Engineer: The target is an anti-sigma factor antagonist from Armatimonadota, possibly a single domain of it: MENLRIETTLRFLQSVPVLDVVGEIDIYTTPQFKEAVNSAIEEGGPAIIINMANVSYMDSSGFGTLLSATKRLRPMNGALYLVACNEAITRMLQITRLNTIFGVYETEDEAVTAAKEQQASSQAIATPS

The starting binder is a nanobody: QLQLVESGGGLVQAGGSLRLSCTASGSINVMGWFRQGPGKEREFVASIYPSDGGTYYVDSVKGRFTISRDNAKNTLYLQMNSLKSEDTAVYYCAAIIIEDGELNQHWGKGTRVTVSS

Here is the predicted structure of the unmutated complex.
């Protein structure tokens, strides 16, 4: 039985998986959230986008899930992108410096662009410093 | 296990100063202060990164509060100057540990600061 405090939907934007999350991410909903994130990685990695526009709350278990996902994406030269985080979540990302680990953007278009550029850079000739 | 013990709270007149301290041991990624005023949610105040000494403040305290850490004593300080009545709150020391896909927040029991106007 699904936890009604969270809903997740997987879709694709320009071949990049986008996970839409609605509700709260906490110790009670994290199992469902983790399963959805893992599925997104398996179906579409190496880059995934988490749309946070309708996420009202995220605790340390949610941030831990995102950290685990990033660690899993690293061997594939992948990255995790967050879009449309609310003020409280954005502040926690800044406080923890997790905004230097995740790609954090206001819009999906920005995140897709970043994901495409990162993939191109990882396959390309030497990058100018 | 990690223990956080705050001290230094009390009653002070507006415009006055207080210095809060918090002792903690262990490998900690971020240390900081949060506060909860009467009828309000807990809010972030200031943080420091033990590894490089970097600091971050909420706008409402910038210029008035200074966070610092004595690495030898594993002690976190919050120097609070030019106190205002809206600074009245229970102040909580916090430690954030990030390891292997987990983010763990630890809280002290809090120390009460009352600013009389």
């Amino acid at each position: 039985m699904e936890n009604l405090r969270i809903e997740t939907t997987l879709r694709f934007l320009q071949s990049v998986p986008v996970l839409d999350v609605v509700g709260e991410i906490d110790i009670y909903t994290t199992p469902q959230f983790k399963e959805a994130v893992n599925s997104a990685i398996e179906e579409g990695g190496p880059a995934i986008i988490i749309n946070m526009a309708n996420v009202s709350y995220m605790d340390s278990s949610g941030f831990g899930t995102l950290l685990s996902a990033t660690k899993r994406l690293r061997p594939m030269n992948g990255a995790l992108y967050l879009v449309a985080c609310n003020e409280a979540i954005t502040r926690m990302l800044q406080i923890t410096r997790l905004n230097t680990i995740f790609g954090v953007y206001e819009t999906e278009d920005e995140a897709v662009t970043a994901a495409k550029e990162q993939q191109a850079s990882s396959q390309a000739i030497a990058t100018p410093s | 296990q990690l223990q956080l013990v705050e001290s230094g709270g009390g009653l002070v007149q507006a415009g006055g100063s207080l210095r809060l301290s918090c002792t903690a041991s262990g490998s900690i990624n971020v240390m900081g202060w949060f506060r909860q005023g009467p009828g309000k949610e807990r809010e972030f105040v200031a943080s420091i990164y033990p590894s490089d000494g970097g600091t971050y403040y909420v706008d409402s305290v910038k210029g008035r509060f200074t966070i610092s850490r004595d690495n030898a004593k594993n002690t976190l300080y919050l120097q609070m100057n030019s106190l205002k009545s809206e600074d009245t709150a229970v102040y909580y020391c916090a430690a954030i540990i990030i390891e292997d896909g987990e983010l763990n927040q630890h809280w002290g029991k809090g120390t009460r600061v009352t600013v009389s106007s």

How does it sit?

Analyst: Every structure and every shift in binding here is a prediction, not a measurement. Numbering is sequential along each chain, with no antibody scheme. Binder V30, F44, Y49 and Y56 gather around I95 on a target helix, and binder D52 forms a salt bridge with R97 in the adjoining target loop. Along another helical stretch, binder D100 pairs with target K71, the G101 backbone hydrogen-bonds to target S68, and L103 rests against target S60 and F63.

Engineer: What does G54A do to the binder?

Analyst: Predicted affinity is far lower. G54 only grazes target R97, and with alanine the binder has no reliable placement. That faint contact doesn't explain so large a loss. The start remains the parent sequence, on which the next round builds.

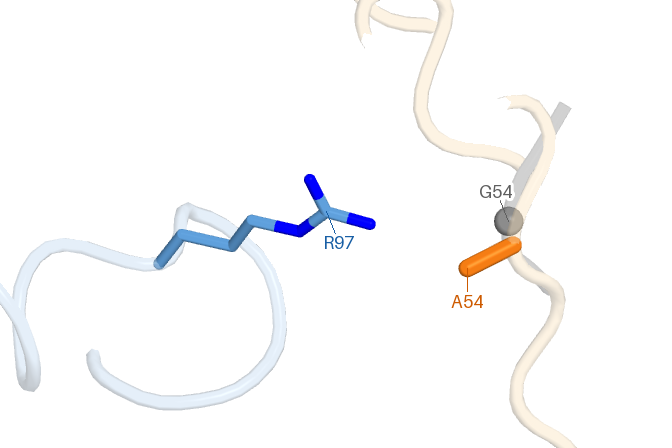
G54A laid onto the earlier pose near target R97, with the old side chain gray, the new one orange and target residues blue. Only one of the repeated predictions is pictured each time, with dashes for its possible hydrogen bonds; the discussion ignores those that don't recur across predictions.

Engineer: And G54E+G101Y?

Analyst: The modelled interaction gets stronger, and this becomes the parent sequence. E54 makes a salt bridge with target R97, so position 54 evidently can hold more than glycine. Y101 trades the backbone hydrogen bond to target S68 for packing against target L67, T70 and K71. Either change could account for the gain.

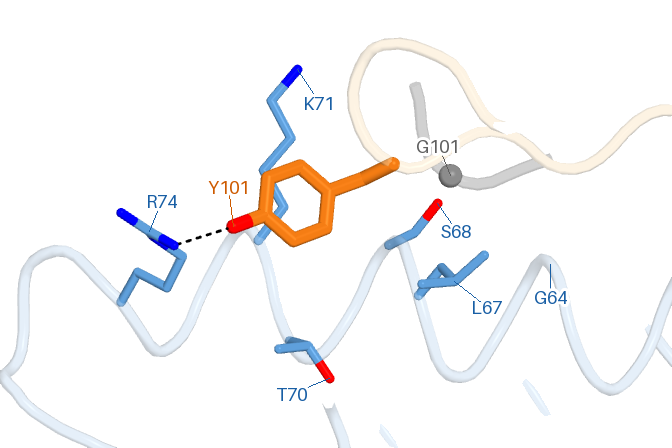
G101Y with target G64, L67, S68, T70, K71 and R74.

Engineer: What about I28A+P50V?

Analyst: The pair is predicted to strengthen binding, and both carry forward. Neither position keeps steady contact with the target, before or after. Elsewhere, binder Y56 gains packing on target Q94 and binder I98 on target T96, while Y49 loses its hydrogen bond to the target's I95 backbone. An indirect adjustment of the binder's loops is plausible.

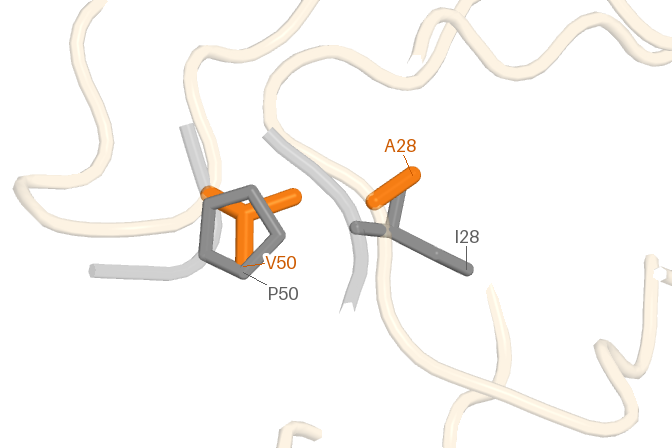
I28A+P50V, with no target residue close enough to draw.

Engineer: How does V30T+Y49R fare?

Analyst: It is much less likely to bind, by the model, so the parent sequence stays. V30 lightly touches target I95 and T96, and Y49 lies against target R97, but the variant has no dependable pose. Charge repulsion from R97 or a polar group beside I95 could be responsible, and this round can't separate them.

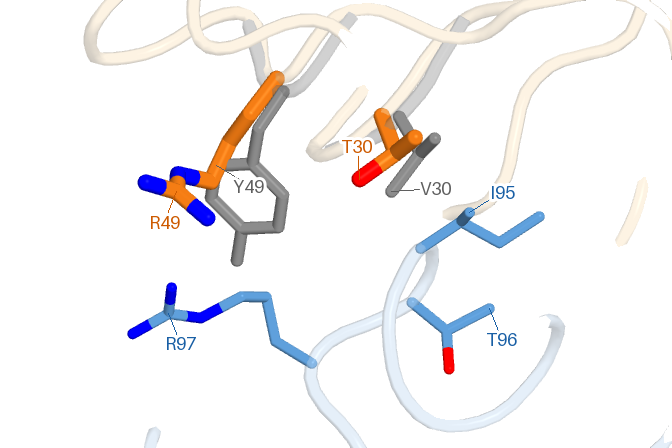
V30T+Y49R with target I95, T96 and R97.

Engineer: What happens with D52E?

Analyst: Predicted affinity is lower, and D52 is kept. Both acids form a salt bridge with target R97, so the contacts leave the loss unexplained. The shorter aspartate may hold its charge in place with less flexibility to give up.

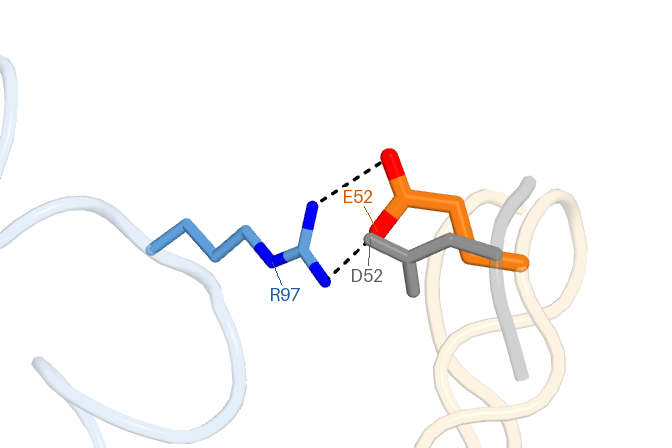
D52E with target R97.

Engineer: And Y49W?

Analyst: Predicted binding is about the same, so Y49 stays. Tryptophan keeps the packing on target R97 and adds T96. Meanwhile binder L103 gains target T96 and loses L67. A larger ring seems to fit without adding much.

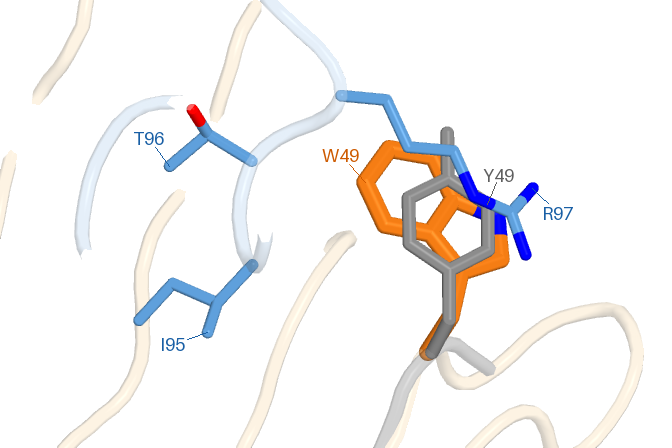
Y49W with target I95, T96 and R97.

Engineer: What comes of E54K+L103Q?

Analyst: The modelled interaction gets far weaker, and neither change is kept. In the parent sequence, E54 pairs with target R97 and L103 contacts target S60 and L67. The variant can't be placed with confidence. Lysine reverses a charge facing arginine, and glutamine makes a hydrophobic side chain polar, so either could be costly.

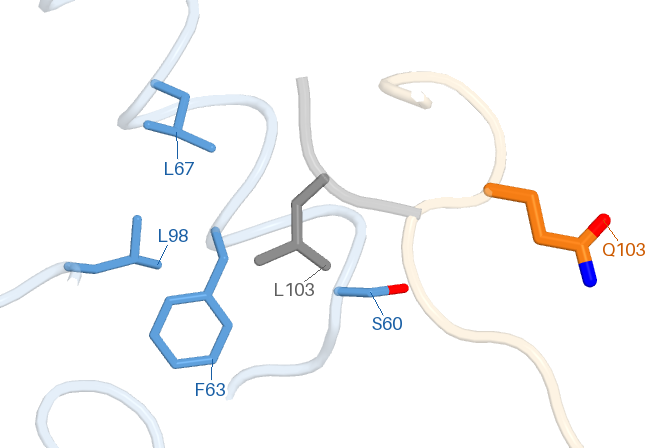
L103Q laid onto the earlier pose, with target S60, F63, L67 and L98.

Engineer: How about D100R+Y101F?

Analyst: Together they are predicted to weaken binding, and both are dropped. D100 only brushes target K71, and R100 has no lasting contact. Y101 spans target L67, T70, K71 and R74, whereas F101 keeps only K71. Binder L103 also shifts from target L67 to F63. The cause may be the reduced packing, the positive charge near a basic patch, or both.

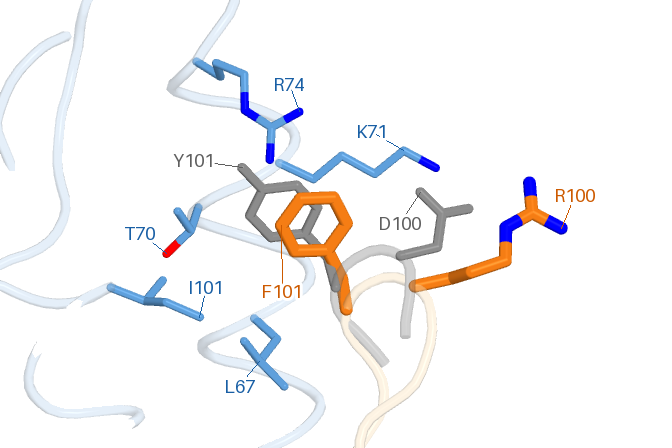
D100R+Y101F with target L67, T70, K71 and R74.

Engineer: What does S47D do?

Analyst: Predicted affinity is much lower, so S47 stays. Serine sits against target I95, and with aspartate no trustworthy pose emerges. A likely reason is the cost of stripping water from a charged group beside a hydrophobic side chain.

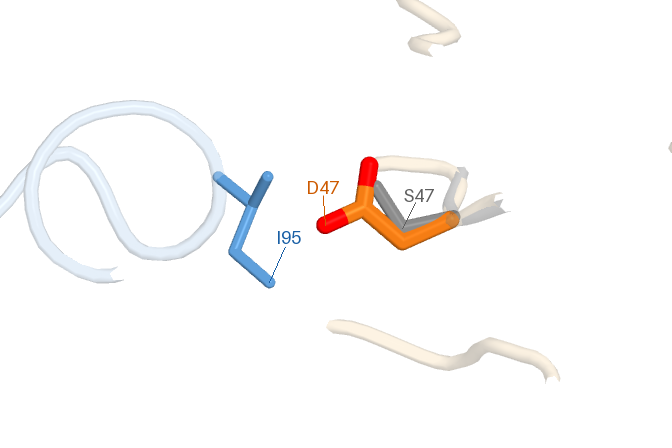
S47D laid onto the earlier pose, with target I95.

Engineer: And Y101W?

Analyst: Predicted affinity is higher, and W101 joins the parent sequence. It touches the same target residues as tyrosine, L67, T70, K71 and R74, while binder L103 loses target L67. The broader indole ring may cover the leucine and the long carbon stems of lysine and arginine more fully.

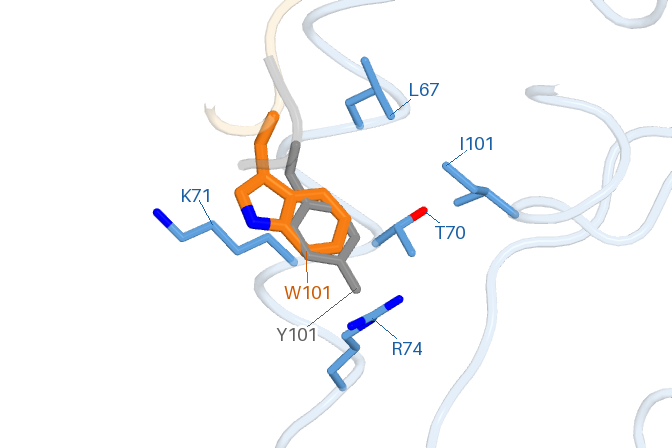
Y101W with target L67, T70, K71 and R74.

Engineer: What about W101E?

Analyst: The modelled interaction is about as strong, and W101 stays. Glutamate gives up the ring's broad packing but hydrogen-bonds to target S68 and forms a salt bridge with target K71, which binder D100 now pairs with too. Polar contacts apparently compensate, suggesting two ways to engage this helix.

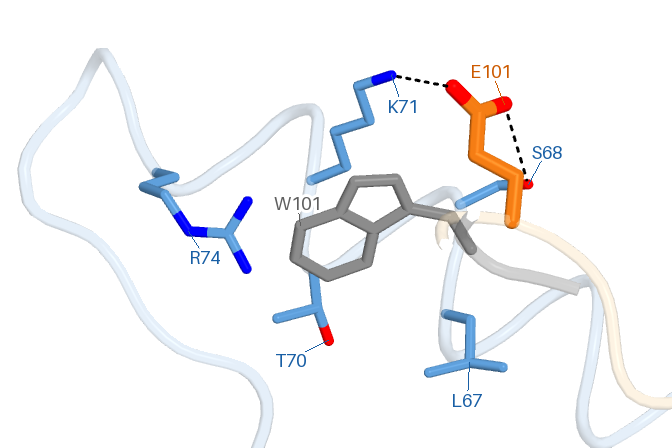
W101E with target L67, S68, T70, K71 and R74.

Engineer: How does Y56K come out?

Analyst: Predicted affinity hardly moves, and the parent sequence keeps Y56. Tyrosine lies against target Q94 and I95, while lysine retains only I95. Its carbon chain may stand in for the ring there, and the Q94 contact looks dispensable.

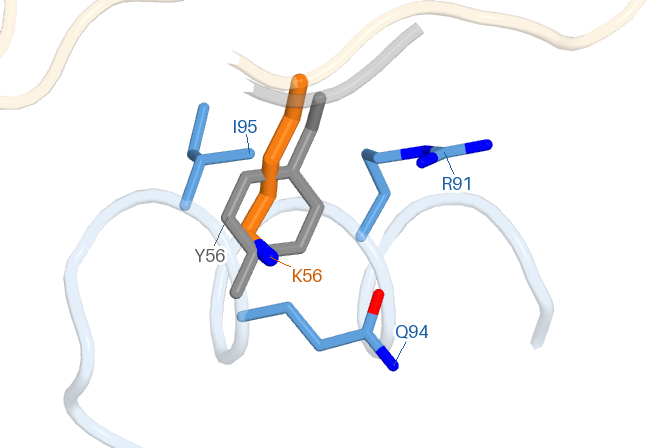
Y56K with target R91, Q94 and I95.

Engineer: And Y49H+L103I?

Analyst: The variant is about as likely to bind, by the model, and isn't carried forward. Histidine keeps tyrosine's packing on target R97 and adds a hydrogen bond to it. Isoleucine contacts target F63 and L67, where leucine touches S60. Both seem tolerated, although opposing effects could be cancelling.

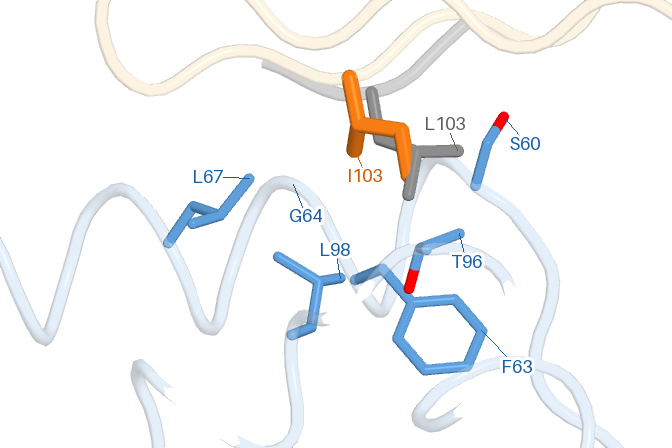
L103I with target S60, F63, G64, L67, T96 and L98.

Engineer: What happens with Y49F?

Analyst: Predicted binding is essentially unchanged, so Y49 remains. Phenylalanine rests on target R97 as tyrosine does, which suggests that the hydroxyl contributes little in this parent sequence.

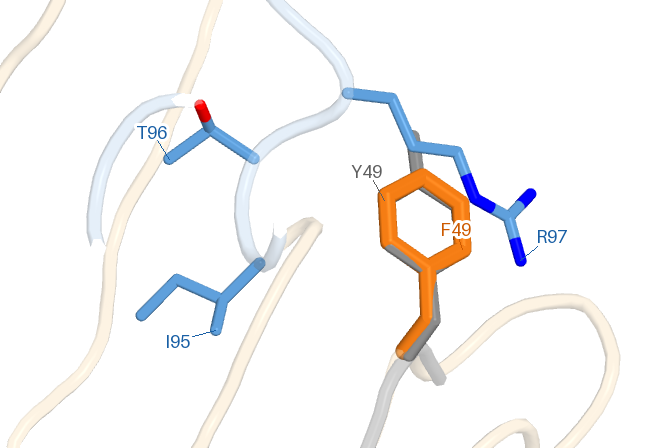
Y49F with target I95, T96 and R97.

Engineer: How about V30L?

Analyst: The modelled interaction gets weaker, and V30 is retained. Valine touches target I95. Leucine reaches T96 as well, but binder I98 loses its own contact with that residue. The larger side chain may crowd its neighbour, so an added contact need not be a net gain.

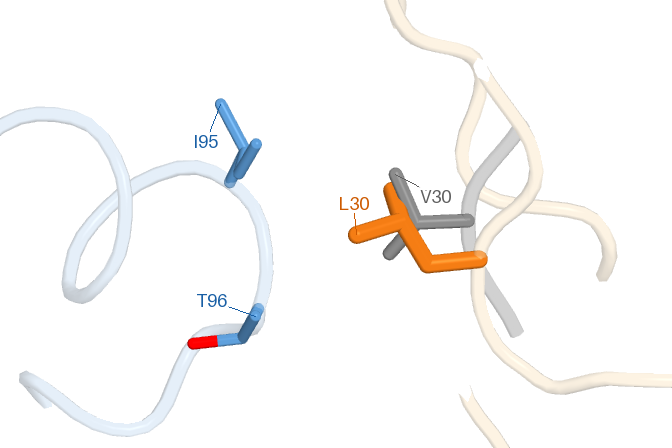
V30L with target I95 and T96.

Engineer: And Y49R alone?

Analyst: It is predicted to weaken binding greatly, and is not kept. Arginine lies against target R97 as tyrosine does, and hydrogen-bonds to the target backbone at Q94 and I95, but it puts two positive charges close together. Binder E54 loses its salt bridge to R97, and F44 loses target R91. New contacts from binder V30 to target T96 and from S51 to target R97 don't compensate. Repulsion is the likely cause, and this change could suffice to explain the V30T+Y49R result.

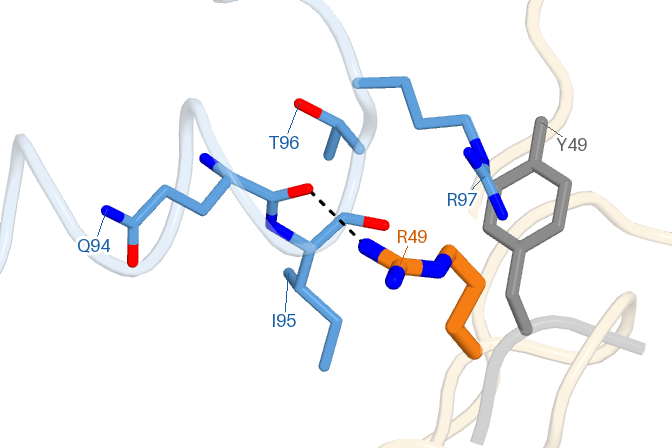
Y49R with target Q94, I95, T96 and R97.

Engineer: Which design ranks highest overall?

Analyst: The one carrying I28A+P50V+G54E+G101W. Its predicted affinity is far higher than the start's, and its interface is modelled with confidence. Its sequence is: QLQLVESGGGLVQAGGSLRLSCTASGSANVMGWFRQGPGKEREFVASIYVSDGETYYVDSVKGRFTISRDNAKNTLYLQMNSLKSEDTAVYYCAAIIIEDWELNQHWGKGTRVTVSS

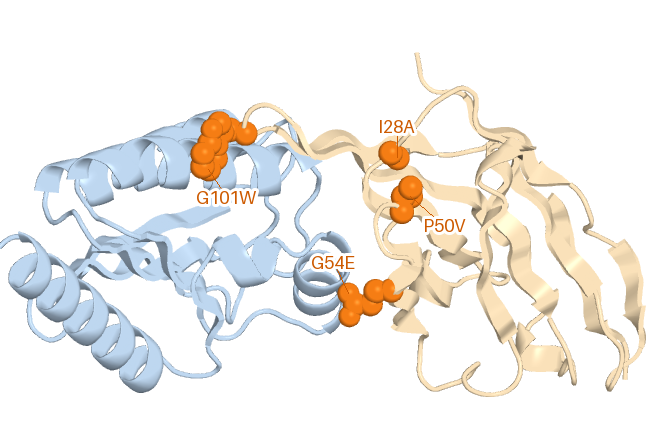
The whole final complex, with the target pale blue, the binder pale orange and side chains that differ from the start as orange spheres.

Engineer: So what does this target want from a binder?

Analyst: Around target R97, the predictions favor acids and an uncharged ring. That means aspartate over glutamate at binder position 52, glutamate at 54, and tyrosine, phenylalanine or tryptophan at 49.

Around target I95 and T96, they favor close, mostly hydrophobic packing from binder V30, F44, S47, Y56, I96 and I98. Positions 30 and 47 seem best kept compact and uncharged, while 56 also accepts lysine.

On the target helix from L67 to R74, binder position 101 does best with tryptophan for broad packing or glutamate for pairing with target K71. Nearby, a hydrophobic residue appears to suit binder position 103. Binder A28 and V50 are favored as a pair, without steady contact of their own.

The predictions argue against arginine at binder position 49, aspartate at 47, leucine at 30 and alanine at 54. They also disfavor E54K+L103Q and D100R+Y101F, each of which adds positive charge near a basic target residue, although neither pair isolates that effect.